Fitting a nanobody to the helical face of a DUF6538 protein

The chemical problem at this site was how to cover exposed leucines and aromatic rings while accommodating the lysines, arginines and polar groups among them. The greasy parts of such a surface favor shedding water, while the polar parts need new partners if they lose it. The target was a DUF6538 domain-containing protein from Morganellaceae, possibly a single domain of it, and the binder was a nanobody.

The target sequence was: MYHMTTIKLPHYLYQRGSIWWFRKAIPSTTSRKDIRLSLKTSHLSTARSLALLLNNHYNRLINSHTGTHTMTENQLNFFQFQLRKLIKLWW

The starting nanobody was: EVQLVESGGGLVQTGGSLRLSCTASGSISDFELVGWYRQVPGTQYELVAGIVLGVFTVYEDSVKGRFTISRDNAKNTLYLQMNSLKPEDTGMYYCAGKSGWSEDKSWGQGTQVTVSS

Predicted complex (target, then binder):
Amino acid sequence: MYHMTTIKLPHYLYQRGSIWWFRKAIPSTTSRKDIRLSLKTSHLSTARSLALLLNNHYNRLINSHTGTHTMTENQLNFFQFQLRKLIKLWW
Amino acid sequence: EVQLVESGGGLVQTGGSLRLSCTASGSISDFELVGWYRQVPGTQYELVAGIVLGVFTVYEDSVKGRFTISRDNAKNTLYLQMNSLKPEDTGMYYCAGKSGWSEDKSWGQGTQVTVSS
Repeated sequence: MYHMTTIKLPHYLYQRGSIWWFRKAIPSTTSRKDIRLSLKTSHLSTARSLALLLNNHYNRLINSHTGTHTMTENQLNFFQFQLRKLIKLWW
Repeated sequence: EVQLVESGGGLVQTGGSLRLSCTASGSISDFELVGWYRQVPGTQYELVAGIVLGVFTVYEDSVKGRFTISRDNAKNTLYLQMNSLKPEDTGMYYCAGKSGWSEDKSWGQGTQVTVSS
């Protein structure tokens, strides 16, 4: 019933040096491209909270994307802009 | 020029509760982020709890389940209910709000929370 490990990092959170970053794959394209954004902190607790916010916002944005259509470049830029805006608001 | 004024800080024993209030001179719902930050010695400012884009509530990991952010738009007031307080919650708590890509947040003066063991 209980987990044997106590530390689990979500797949969208990773570290480059001492700084935490957010990563998300862009859906439904012929070439894969990741959204990668610095969270501007070395503190895991802050990074987890901010990354969760970004992930939740991303999921809301993607839910407005219907069917199996690939995203246009304008839609991808809008997603990145919206996520960068949340990081700017946070800090 | 929205002004933010905090109240509700004080001295409380471990396990106790406090409710912080933040009253805005303008419409608090115009902020895209409005929330509570704290600073403890030797650390940067941390977002403790926030309301983002009017729809997301966020909490710093160490306060989840103990702190609750809420707002009353009619009273232009933001609240932080702080339960099960611990000595590590001690610090100066600031109400802050921000809109868009503006570089500056609107900040309150801060209210001190001190949790004794």

All structures here were computed, and each effect on binding was a judgment of a modelled interface rather than a measurement. Residues are numbered sequentially along each chain, with no antibody numbering scheme. Changes were always in the binder, and each variant was built on and compared with the best design so far, called the template.

1. The predicted binding call for L33→Q was a large loss. In the template, this CDR1 leucine rested against target L89, while the variant could not be placed on the target with confidence. Glutamine is similar in size but ends in an amide, which a neighboring leucine probably had no way to satisfy.

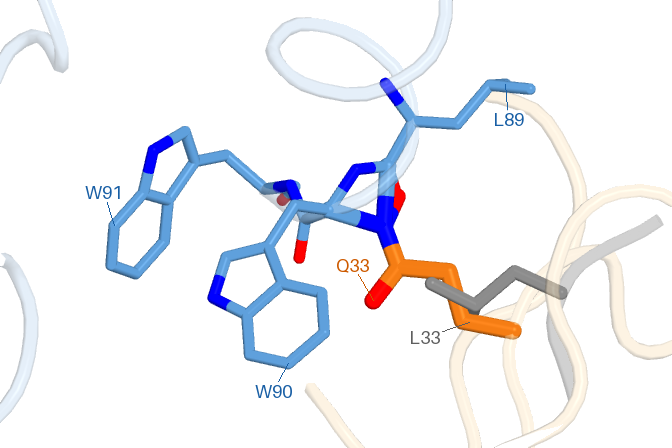
L33→Q is shown near target L89, W90 and W91, with the old side chain in gray, the new one in orange and target residues in blue. In every panel, a dashed line is a polar contact in that particular model; the text counts only contacts that most of the models share.

2. Taken on its own, G100→S appeared binding-neutral in the model. The CDR3 glycine only grazed target K85 and L89, and serine made no lasting contact. Nearby, binder K105 gained a hydrogen bond to the backbone of target L89, while binder K98 lost its bond to the backbone of target K88, and binder W101 left target F81 and K85. The loop seemed to rearrange without net benefit, and the template stayed.

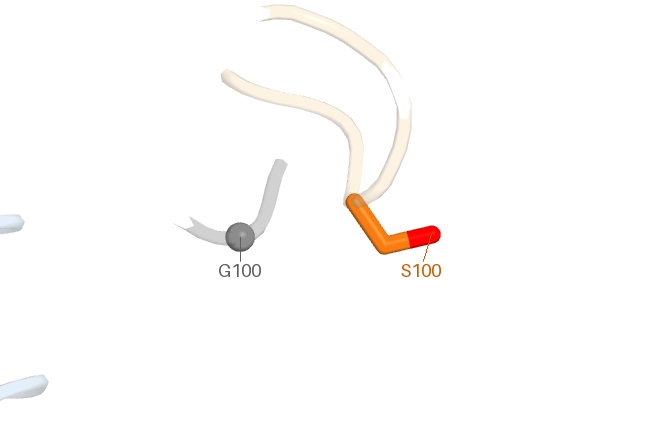
G100→S is shown with the old binder laid onto the new pose and no target residue close enough to draw.

3. As a result of F56→Y, predicted affinity toward the target was gained. The CDR2 phenylalanine had lain against target L53, N56, H57 and R60. Tyrosine gave up the R60 contact, kept the others and added a hydrogen bond to H57. The ring presumably went on covering the helix while its new hydroxyl paired with the histidine. This variant became the template.

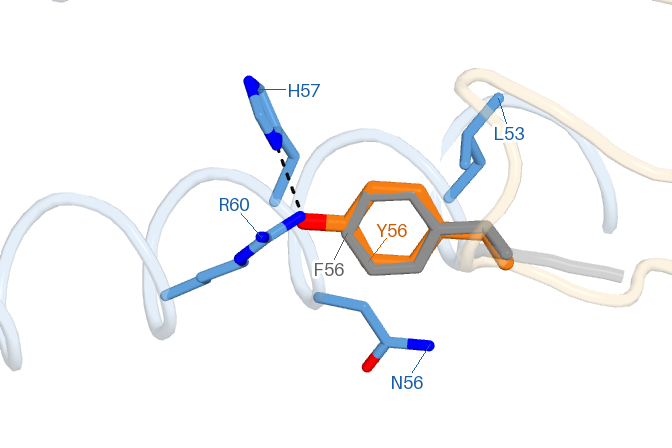
F56→Y is shown among target L53, N56, H57 and R60.

4. On this prediction, D30→S + V34→I + T57→I + S99→T would make binding stronger. None of these positions, spread over all three CDRs, held a steady target contact before or after, although binder W101 newly reached target L89. Subtle reshaping of the loops was possible, but the contacts did not settle the cause or single out any change. All four were carried into the new template.

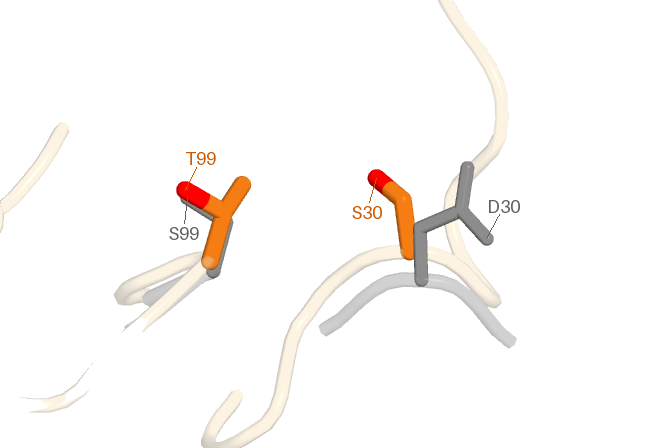
S99→T and D30→S are shown, with no target residue close enough to draw.

5. For the Y59→N variant, the computed strength of binding persisted at about the same level. This CDR2 position hydrogen-bonded to target S49 through its backbone, both before and after. Because that bond did not use the side chain, a small amide could apparently stand in for a large ring. The template kept its tyrosine.

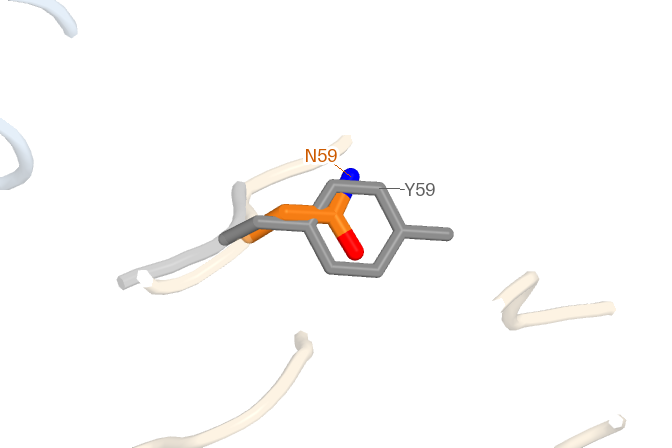
Y59→N is shown, with no target residue close enough to draw.

6. In the modelled complex, I34→M + Y56→F + T99→S + W101→D was strongly affinity-reducing. Phenylalanine regained target R60 but lost the hydrogen bond to H57. In CDR3, W101 had spread across target F81, K85, K88 and L89, whereas aspartate held none of them, despite a charge that might have suited the lysines. Binder K98 and K105 lost bonds to the target backbone at K88 and W90, respectively, though K105 gained one at L89. Positions 34 and 99 stayed out of contact. Either aromatic change could have been costly, and this variant could not separate them.

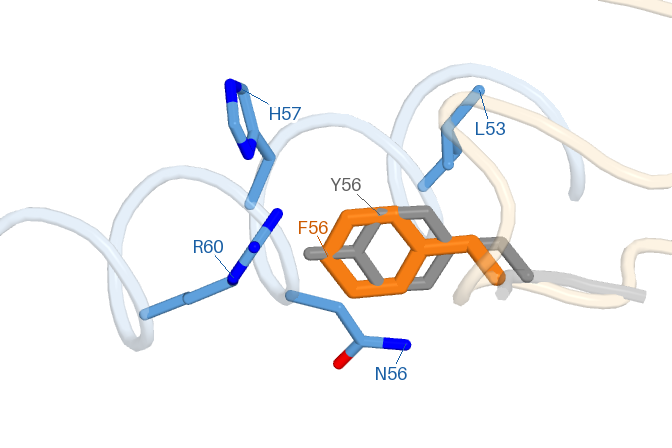
Y56→F is shown among target L53, N56, H57 and R60.

7. The computational call for L33→F + Y56→D + V58→T + Y59→F was a large loss. No reliable pose emerged, so only the old contacts could be read. Binder L33 had met target L89, binder Y56 had covered the helix around target H57, and binder V58 had touched target L53 and W90. Added bulk at 33 and polarity at 56 and 58 may have disturbed these fits. Position 59, which had bonded through its backbone, was a less obvious suspect.

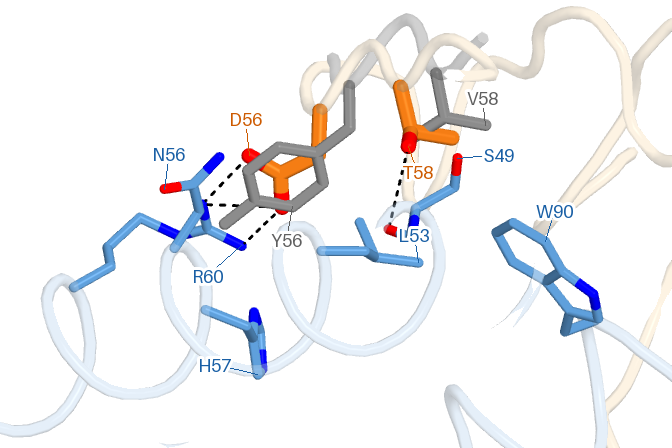
Y56→D and V58→T are shown with target S49, L53, N56, H57, R60 and W90.

8. Taken alone, V55→G appeared to disfavor binding in the model. The CDR2 valine had only brushed target R60, and glycine made no steady contact. So slight a touch hardly explained the decline. Glycine may also have loosened the loop next to binder Y56.

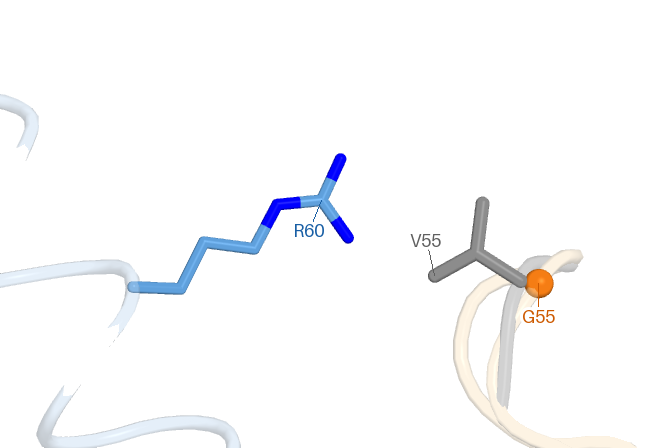
V55→G is shown beside target R60.

9. As a result of L53→V + Y56→Q + Y59→L + W101→F, much of the predicted affinity was lost. The model found no convincing placement. Valine shortened the binder side chain that had reached target L86, glutamine removed the ring beside target H57, and phenylalanine shrank the ring that had spanned target F81 to L89. Position 59 had offered only its backbone bond. Reduced nonpolar coverage was a plausible cause, with no single change to blame.

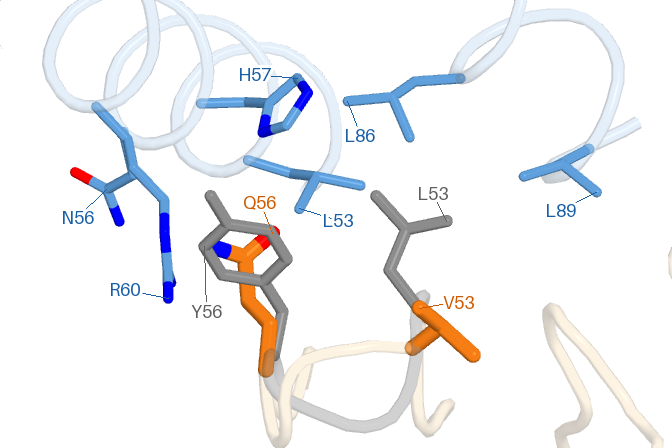
Y56→Q and L53→V are shown laid onto the earlier design's pose, with target L53, N56, H57, R60, L86 and L89.

10. On this prediction, E32→I + V52→H + V55→W + Y56→K would make binding far weaker. Again the pose was uncertain. Binder E32 had leaned on target L89 and binder V52 on target L53. Histidine brought a larger, more polar group to the latter contact, tryptophan added bulk near target R60, and lysine put a positive charge near that same arginine. Crowding or repulsion could have contributed, but neither could be confirmed.

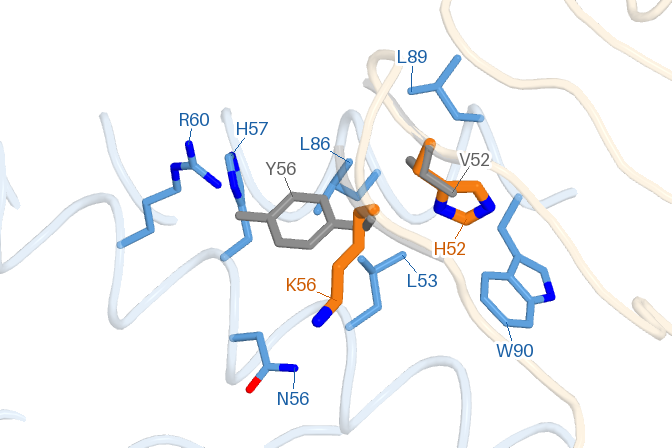
Y56→K and V52→H are shown laid onto the earlier design's pose, with target L53, N56, H57, R60, L86, L89 and W90.

11. For the Y56→T variant, the computed strength of binding shrank sharply. Tyrosine's close fit with target L53, N56 and H57 gave way to glancing contacts with target L53 and R60, and the hydrogen bond disappeared. Threonine has a hydroxyl too, but evidently held it too near the backbone to reach the histidine.

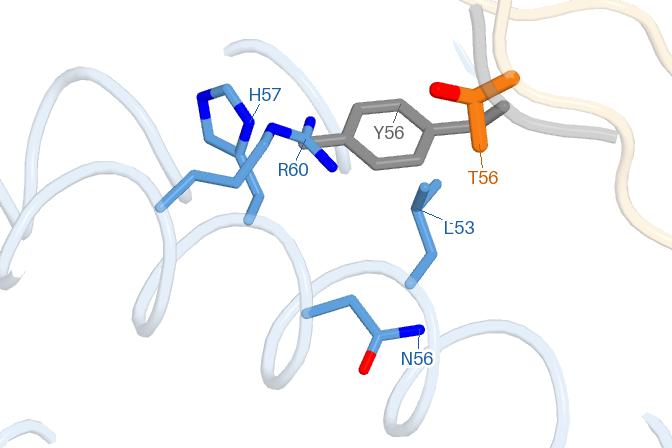
Y56→T is shown among target L53, N56, H57 and R60.

12. In the modelled complex, Y56→T + K98→I + G100→I + W101→Q was affinity-reducing. The binder adopted a different pose, with its T56 against target L52. Binder I98 kept the contact with target L89 but lost the bond to the backbone of K88, and binder Q101 merely skimmed target K85. Binder I100 now met target H57, Q82 and L86, and bonded through its backbone to target K85. These new contacts may have softened the loss relative to Y56→T alone, but they belonged to another arrangement, and the template stayed.

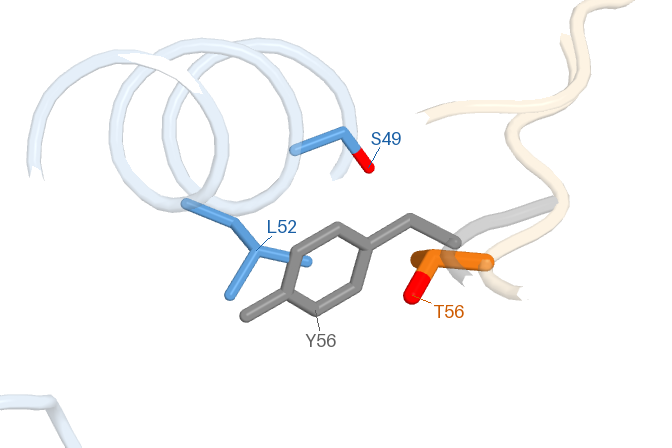
Y56→T is shown with the old binder laid onto the new pose, near target S49 and L52.

13. The predicted binding call for Y56→S was a large loss. Like threonine alone, serine made only faint contact with target L53 and R60 and no hydrogen bond to H57. A hydroxyl without the ring to extend it again seemed insufficient.

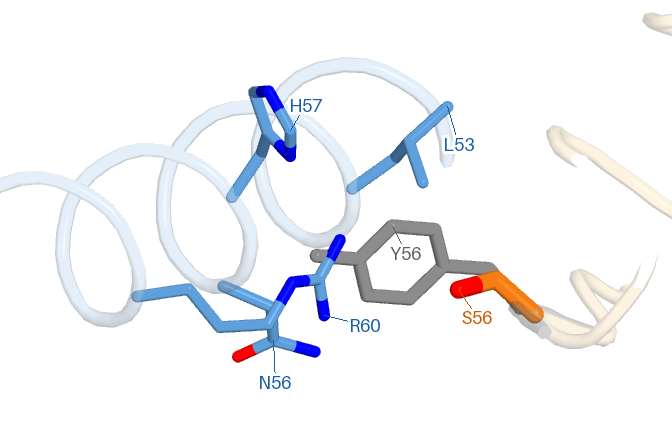
Y56→S is shown among target L53, N56, H57 and R60.

14. Taken on its own, Y56→D appeared to disfavor binding strongly in the model. Aspartate still touched target L53 and formed a salt bridge with target R60, but it let go of target N56 and H57. The charge pair apparently could not repay the lost ring and hydrogen bond. This change alone might have accounted for the loss in variant 7.

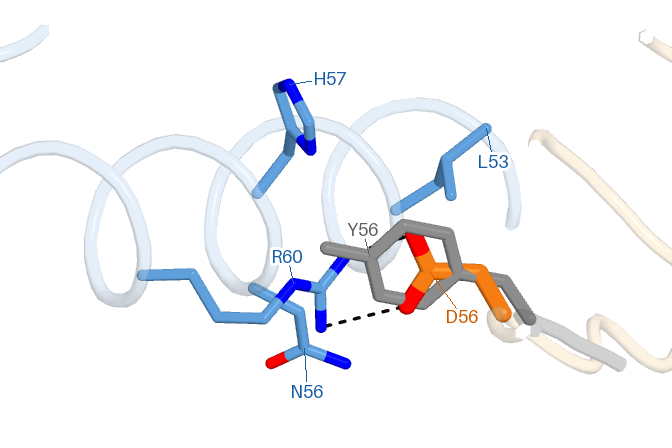
Y56→D is shown among target L53, N56, H57 and R60.

15. As a result of Y56→F, predicted affinity fell steeply. Phenylalanine covered target L53, N56 and H57 and regained R60, but could not hydrogen-bond to the histidine. Since only the hydroxyl had been removed, this was the clearest evidence that the ring needed its polar tip. It also meant that the loss in variant 6 could not safely be assigned to W101→D.

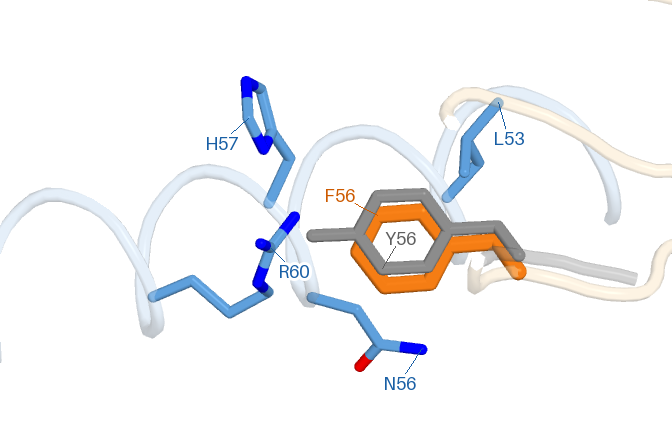
Y56→F is shown among target L53, N56, H57 and R60.

16. On this prediction, L33→D would make binding far weaker. The template's leucine had sat against target L89, and with aspartate no trustworthy pose remained. Together with the glutamine result, this suggested that the spot tolerated polar groups poorly, charged or not.

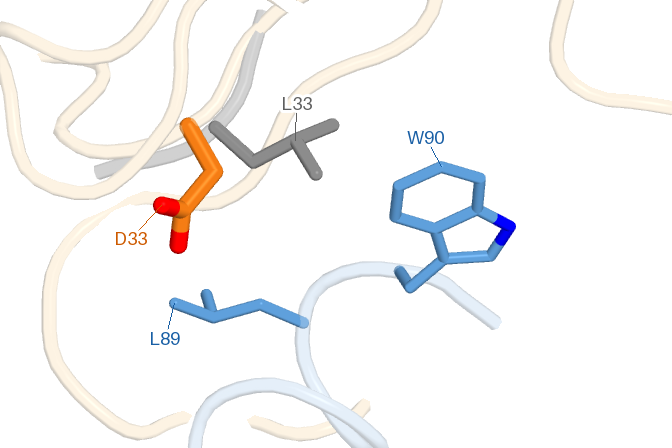
L33→D is shown laid onto the earlier design's pose, near target L89 and W90.

The best design overall was variant 4, which carried D30→S + V34→I + F56→Y + T57→I + S99→T. It was predicted to bind far better than the starting nanobody, although its modelled interface was only moderately confident.

Its sequence was: EVQLVESGGGLVQTGGSLRLSCTASGSISSFELIGWYRQVPGTQYELVAGIVLGVYIVYEDSVKGRFTISRDNAKNTLYLQMNSLKPEDTGMYYCAGKTGWSEDKSWGQGTQVTVSS

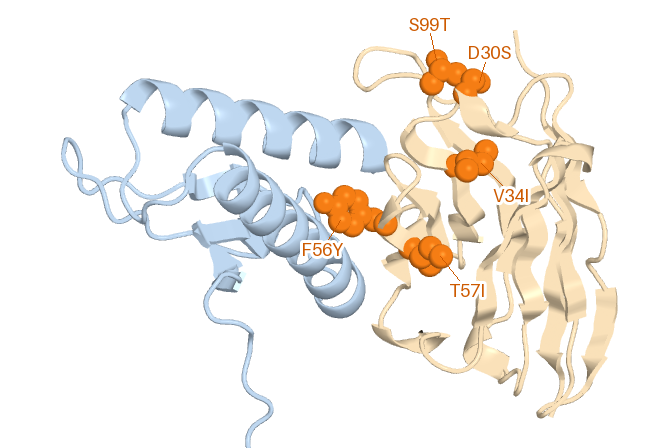
The whole final complex is shown with the target in pale blue, the binder in pale orange and the side chains that differ from the start as orange spheres.

What did this target want from a binder? Above all, the predictions favored tyrosine at binder position 56, with its ring over target L53 and N56 and its hydroxyl available to H57. They also favored leucine at binder 33 against target L89, and valine over glycine at 55. Position 59, which bonded through its backbone, tolerated asparagine.

The rest of the modelled interface was never tested one change at a time. Binder V52, L53 and V58 supplied nonpolar cover for target L53, L86 and W90, and binder W101 lay across target F81, K85, K88 and L89. Binder Y37, K98 and K105 bonded to the backbone near the target's C terminus. From the framework, L47 met target W90, Q44 bonded to the target loop at K40 and T41, and E60 and D61 paired with target S45 and R48.

The predictions argued against polar residues at binder 33, against short side chains or a bare phenyl ring at 56, and against trading that tyrosine for a salt bridge. They favored keeping the target's leucines covered, with hydrogen-bonding groups placed where a partner was within reach.